Mutating a helical minibinder against a bacterial protein

Target sequence: MTAPQAAETFACHKISGGAASGEVLFSQDDICFYLCDPETGQVIEDGHCLHGVSVSGKILVFPSGKGSSVVQTDGLYQLAMRGNAPKAVVVQHPDTVLVATCIILDVPMVDRVEAAFYEQVKTGDTVQVDASSGVIQLIGRA

Starting binder: MDEEIIRKGKMMMSELIDKIEEIMENGDDGQEEIKEAYIELIKFFRENGLDFDEVFEEFFKER

Co-folded model of the target and the binder:
Amino acid sequence: MTAPQAAETFACHKISGGAASGEVLFSQDDICFYLCDPETGQVIEDGHCLHGVSVSGKILVFPSGKGSSVVQTDGLYQLAMRGNAPKAVVVQHPDTVLVATCIILDVPMVDRVEAAFYEQVKTGDTVQVDASSGVIQLIGRA
Amino acid sequence: MDEEIIRKGKMMMSELIDKIEEIMENGDDGQEEIKEAYIELIKFFRENGLDFDEVFEEFFKER
Repeated sequence: MTAPQAAETFACHKISGGAASGEVLFSQDDICFYLCDPETGQVIEDGHCLHGVSVSGKILVFPSGKGSSVVQTDGLYQLAMRGNAPKAVVVQHPDTVLVATCIILDVPMVDRVEAAFYEQVKTGDTVQVDASSGVIQLIGRA
Repeated sequence: MDEEIIRKGKMMMSELIDKIEEIMENGDDGQEEIKEAYIELIKFFRENGLDFDEVFEEFFKER
């Protein structure tokens, strides 16, 4: 077992400012926040790879958002009202609906993360996403 | 329905989308302007009975 290294950093591109630290949760499927249970943060969309898994307090990493602006914004708002929103959003392919949603609800959001992030960081690791500075920092491995 | 109201709603959406696209490309500090524009757009749609999802989805999918 190798000793823990100093935190690695990964460049990224700011979309919605702010900083947050939390446990990484990777999704292979697109996210619609309206299809999460606001009382638990659990994804309730049938067939979703995260079905039954909570996004609450996570650094949520996924390919793209989906759903209308009203649906995404209401979904994330309902999660936030109950303290079950993700702490930050990391996407591969941002879309205008998701971007608007995160900006309106003050959720830090980034894209264009270095490929090394996707190669070296796993669900369960702890990172800090500093969207304002354009940096993700690996703090701890699961 | 009133064509001028629909055109105004689409213009407001186009302006909002343009600001969002600037952030997606450049990471500009425009977040407060986007919040303000979004709130005004929703108010306009509610006050005028416009179907927000129909108009909004058309612009997002076209871009």

The target is a bacterial protein with a phosphomevalonate dehydratase small subunit-like domain, and the binder is a 63-residue, three-helix miniprotein. The site centers on a largely hydrophobic target helix bearing T96, V97, V99, A100, I103 and I104. On one side lie the H13 to S16 strand, D106 and R112, and on the other S68, S69, V70 and T73. All structures here are models, and every verdict on binding comes from computation rather than experiment.

Each round mutates the parent sequence, meaning the best design so far. Mutated residues are always the binder's, and the partners named for them are the target's.

We begin with G27->K and K35->E. G27, in the loop after helix 1, makes a backbone hydrogen bond to H13, while K35, on helix 2, rests against I103 and I104 and forms a salt bridge with D106. Applied to this binder, the pair is predicted to be detrimental to binding. The complex cannot be modelled reliably. Glutamate might repel D106, but either mutation could be responsible.

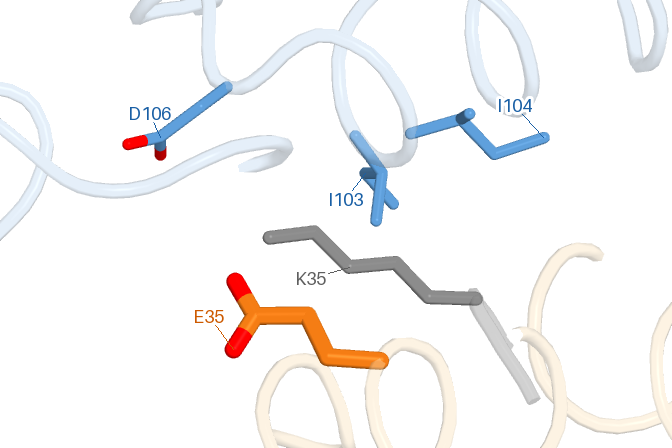
K35->E near target I103, I104 and D106, with the old side chain gray, the new one orange and target residues blue. In every panel, a dashed line is a polar contact in that particular model; only those that persist from model to model count as bonds in the text.

D28->F replaces a loop aspartate that only grazes K14. It is expected to weaken the complex. No dependable binding geometry emerges, and so marginal a contact does little to explain the loss.

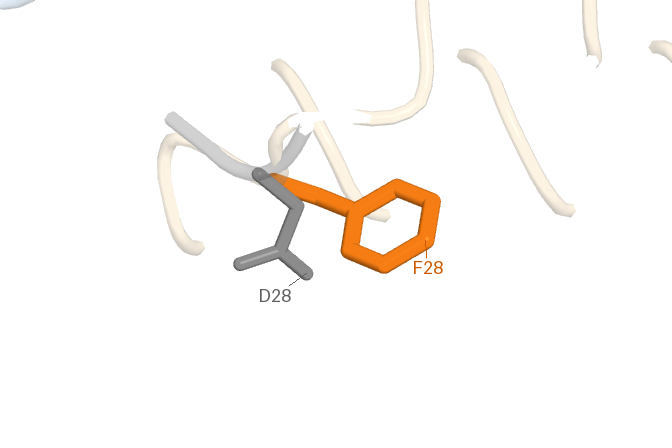
D28->F, with no target residue close enough to be drawn.

M24->R changes a helix 1 methionine that lies against P94, D95 and V99, its backbone hydrogen-bonded to R112. Where this mutation is made, predicted affinity slips. The binder's placement becomes uncertain, perhaps because a positive charge suits neither the partly nonpolar patch nor the nearby R112.

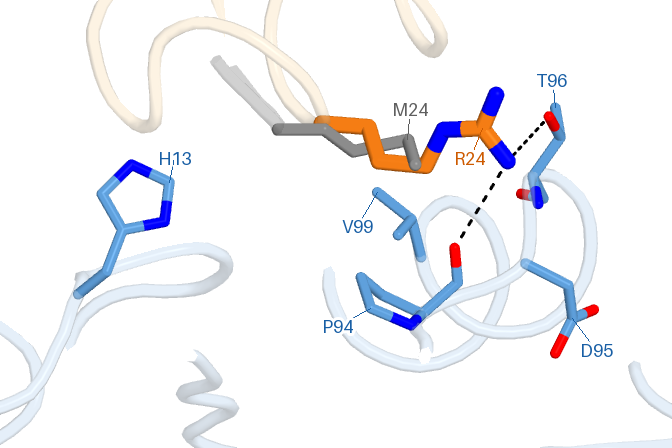
M24->R with target H13, P94, D95, T96 and V99.

K35->M alters the lysine that spans I103, I104 and D106. The modelled interface is plausibly less stable, and the arrangement is again unresolved. Methionine keeps a long nonpolar chain, so the missing charge is the likely cost, which also fits the glutamate result.

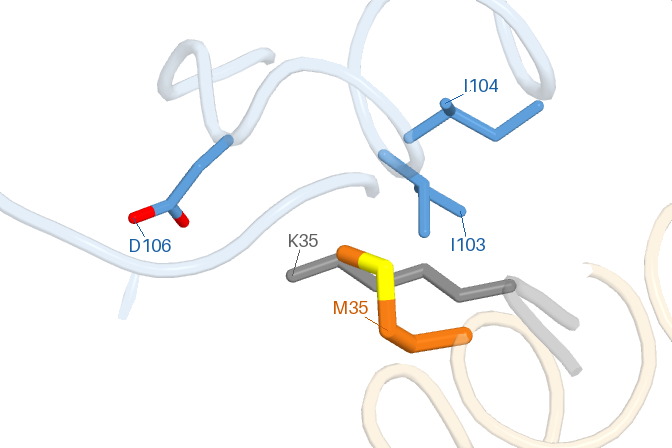
K35->M with target I103, I104 and D106.

L16->Y enlarges a helix 1 residue with no consistent target contact. It is predicted to benefit binding, and joins the parent sequence. The tyrosine only brushes A100 and I104, but binder Y38 gains T73, and binder D53 adds packing on S68 and a hydrogen bond to the S69 backbone. Meanwhile G27 loses its H13 bond and K35 leaves I103. The larger ring may act indirectly, by adjusting how the helices sit.

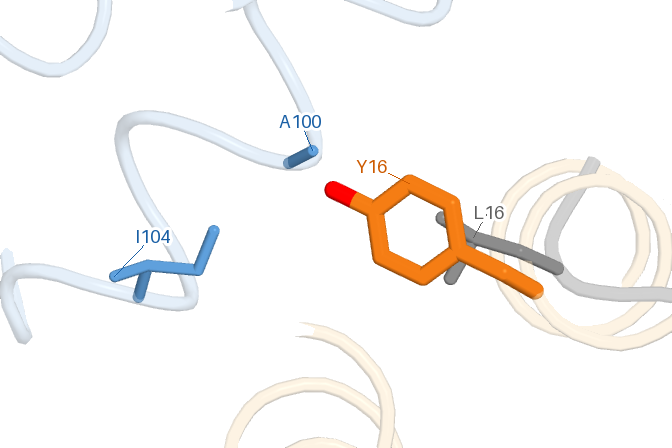
L16->Y with target A100 and I104.

Q31->Y replaces a helix 2 glutamine that now hydrogen-bonds to the I15 backbone and leans on I103. It is expected to weaken the complex greatly. The model settles on no trustworthy orientation. A rigid ring probably fits poorly between strand and helix, where a slender amide can reach the backbone.

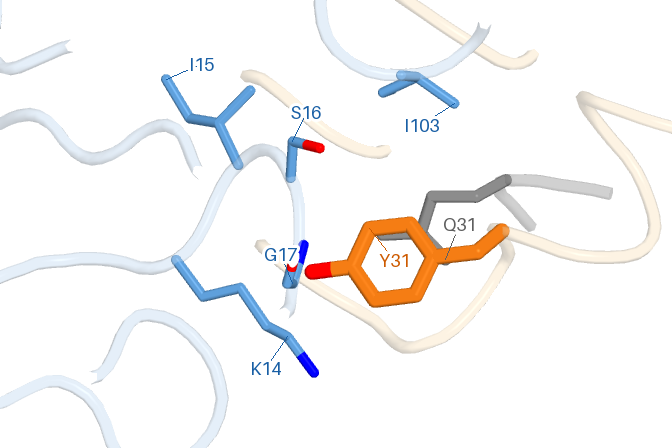
Q31->Y with target K14, I15, S16, G17 and I103.

The next round combines Q31->Y, at that same junction of I15 and I103, with F52->Y, on helix 3 against S69 and V70. Predicted affinity falls steeply, and neither tyrosine can be placed with confidence. Q31->Y does comparable harm alone, so we learn little about position 52.

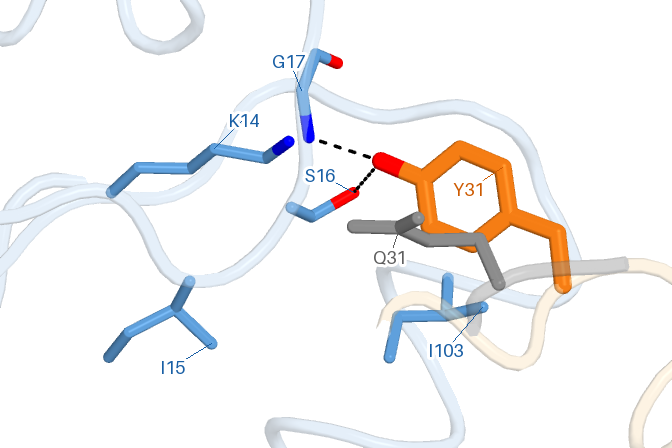
Q31->Y in the double mutant, with target K14, I15, S16, G17 and I103.

E57->D and F60->L both shorten helix 3 side chains. E57 has no regular partner, and F60 sits on T96. The modelled interface is plausibly more stable, and both mutations are kept. D57 now meets S68, while L60 holds on to T96. K35 trades I104 for I103, I23 leaves I103, and Y38 leaves T73. A short carboxylate may suit the serines, though the credit cannot be divided.

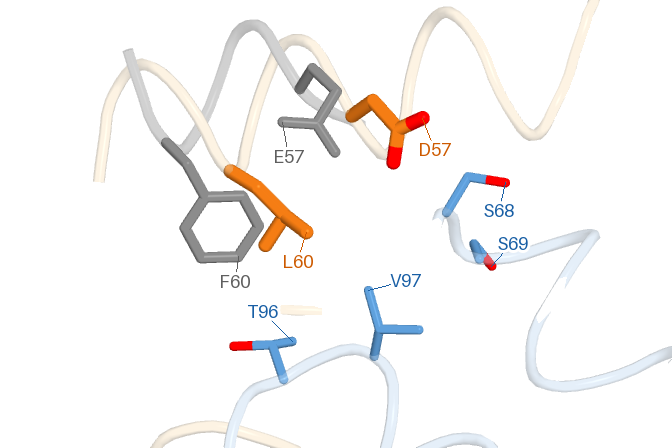
F60->L and E57->D with target S68, S69, T96 and V97.

I23->V trims a helix 1 residue touching I15, and D53->Y replaces a helix 3 aspartate that contacts V70 and hydrogen-bonds to its backbone. Together they are predicted to help binding, and both enter the parent sequence. V23 still reaches I15, while Y53 spreads across S69, V70 and T73. That wider coverage may outweigh the lost hydrogen bond.

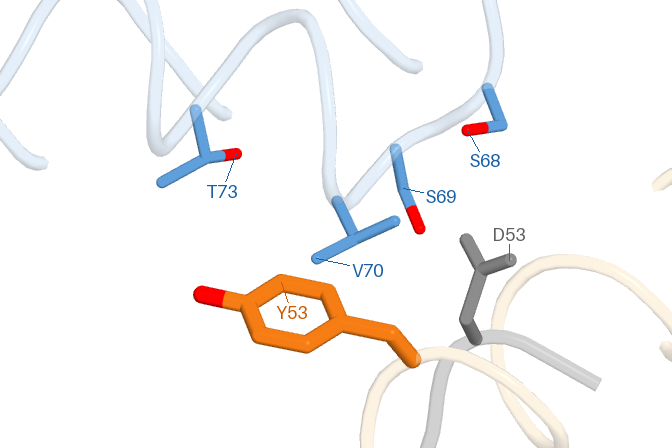
D53->Y with target S68, S69, V70 and T73.

Y53->D takes that ring off S69, V70 and T73 while retaining V23. It is expected to weaken the complex, so Y53 stays. The aspartate touches V70 and hydrogen-bonds to S69 and the V70 backbone, but misses T73. This isolates position 53 and suggests that aromatic packing is worth more here than polar bonds, which compete with water.

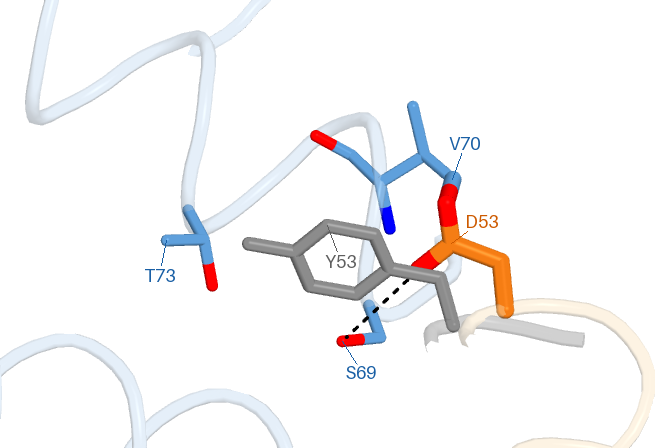
Y53->D with target S69, V70 and T73.

F56->I and L60->G change successive turns of helix 3, where F56 covers S69, T96 and V97, and L60 meets T96. Predicted affinity drops sharply. I56 retains only S69, and G60 has no lasting contact. Uncovering T96 and V97 is a likely cause, and glycine may also loosen the helix, but the effects are inseparable.

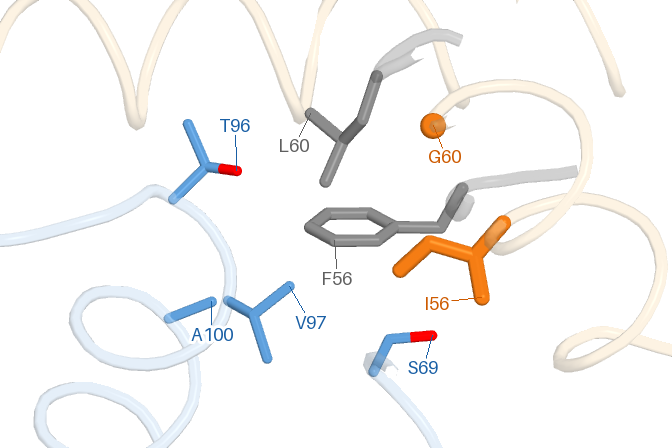
F56->I and L60->G with target S69, T96, V97 and A100.

I34->M swaps a helix 2 residue resting on I103 for an unbranched one. The modelled interface is plausibly less stable. M34 still meets I103, while binder M24 shifts from T96 to P94. The contacts offer no clear explanation, though flexible methionine may cost more to hold in place.

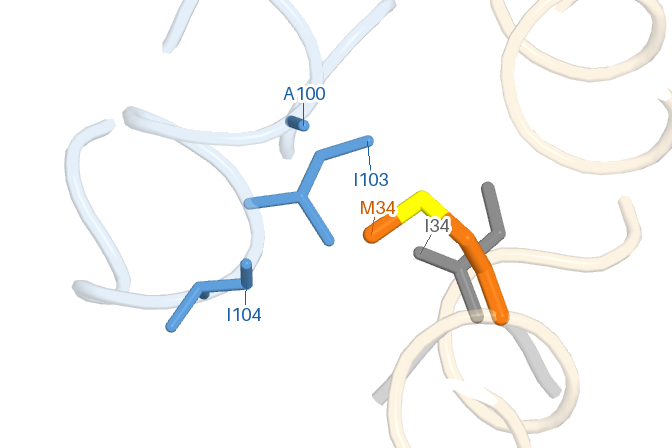
I34->M with target A100, I103 and I104.

F56->Y adds a hydroxyl to the ring lying over S69, T96 and V97. It is predicted to be highly detrimental to binding. Y56 keeps only S69, and Y53 loses T73. The hydroxyl probably cannot be accommodated without displacing the ring. Like isoleucine, tyrosine here gives up T96 and V97.

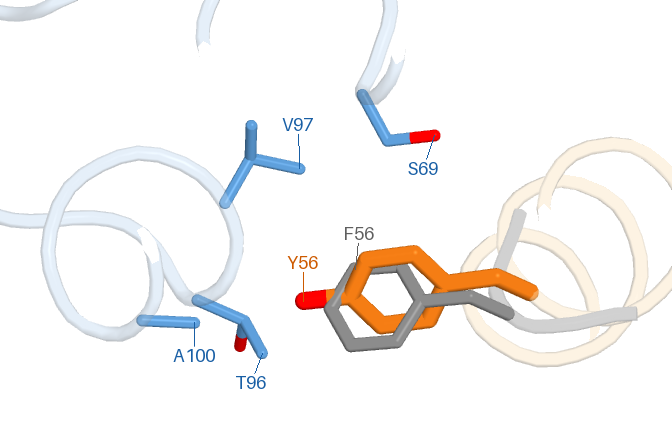
F56->Y with target S69, T96, V97 and A100.

G27->D changes the loop glycine, whose backbone is once more bonded to H13. It is expected to leave binding about the same, and the parent sequence stands. D27 finds no steady partner, but Q31 picks up S16 and moves its hydrogen bond from the I15 backbone to that of G17. The H13 bond appears dispensable, perhaps because this edge can rearrange.

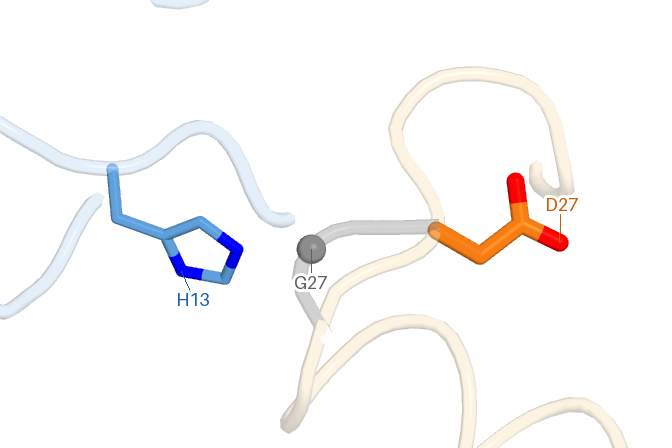
G27->D with target H13.

I20->T accompanies Q31->Y in the next round. I20, on helix 1, nestles against T96, V99 and A100, while Q31 touches I15 and I103 and bonds to the I15 backbone. Predicted affinity plunges, leaving no credible model of the complex. Threonine could be too small and polar for its patch, but Q31->Y may account for the whole loss.

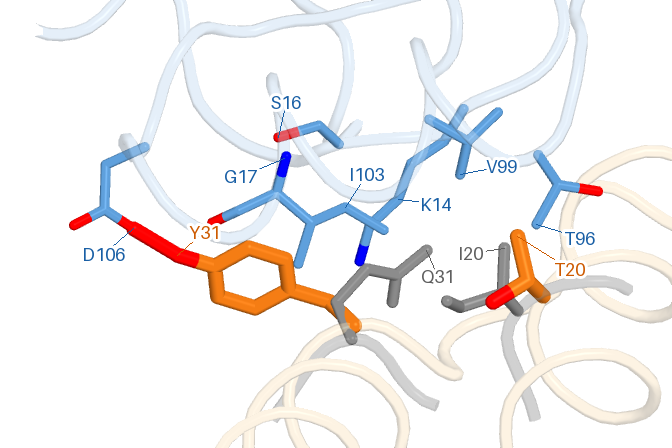
Q31->Y and I20->T with target K14, S16, G17, T96, V99, I103 and D106.

E21->L and D29->T each remove a negative charge. E21, on helix 1, skims T96, and D29, in the loop, forms a salt bridge with K14. The modelled interface is plausibly less stable. L21 still only skims T96, T29 has no persistent contact, and Q31 again switches from the I15 backbone to G17. Losing the salt bridge is a reasonable suspect, though it is not tested alone.

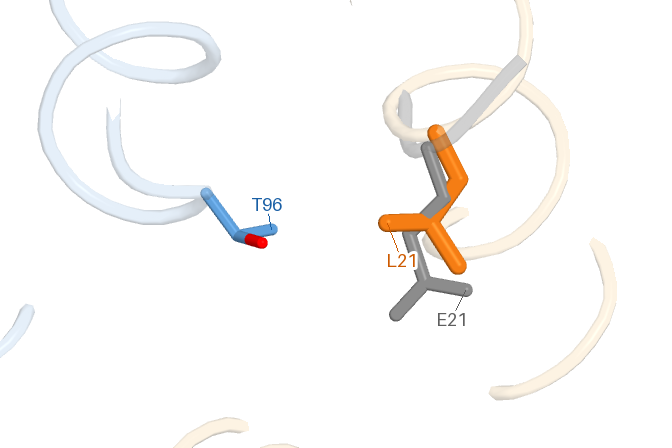
E21->L with target T96.

F52->Y now comes by itself, at a helix 3 position that no longer contacts the target consistently. It is predicted to benefit binding, and is kept. Y52 makes only glancing contact with I104, but F56 extends onto A100, so the gain may come from seating that neighboring ring better.

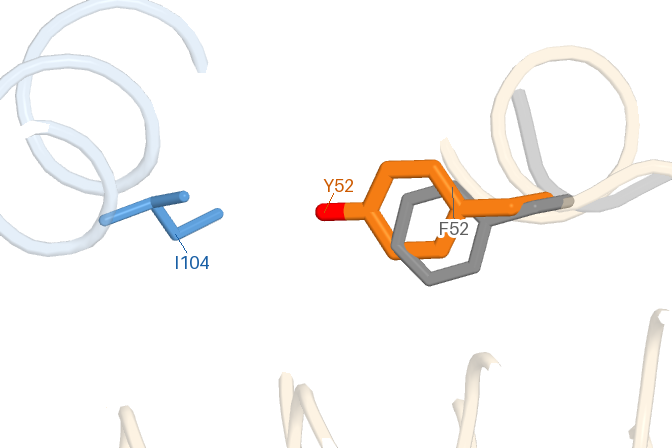
F52->Y with target I104.

That design is the best of the run, carrying L16->Y, I23->V, F52->Y, D53->Y, E57->D and F60->L. It is predicted to bind far better than the starting binder, with a confidently modelled interface.

Final binder: MDEEIIRKGKMMMSEYIDKIEEVMENGDDGQEEIKEAYIELIKFFRENGLDYYEVFDEFLKER

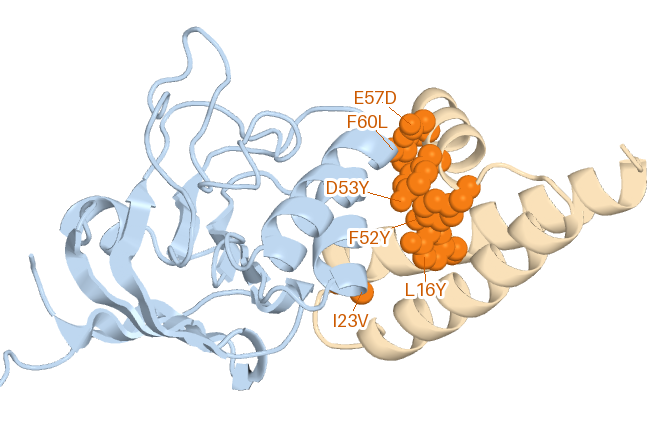
The final complex, with the target pale blue, the binder pale orange and side chains that differ from the start as orange spheres.

The predictions favor a binder that covers the target's central helix with close-fitting nonpolar side chains. Phenylalanine at binder position 56 spans T96, V97 and A100, methionine at 24 meets T96 and V99, and isoleucine at 34 rests on I103. I20 and L60 add to this cover, though neither is tested alone. At the edges, they favor glutamine at 31 for the target's strand backbone, lysine at 35 for D106, and tyrosine at 53 over S69 and V70. Aspartate at 57, which hydrogen-bonds to S69 in the final model, and at 29, near K14, has less direct support. Tyrosines at 16 and 52 seem to help indirectly, and position 27 tolerates aspartate. The predictions argue against tyrosine at 31 or 56 most strongly, and also against arginine at 24, phenylalanine at 28, methionine at 34 and losing the positive charge at 35.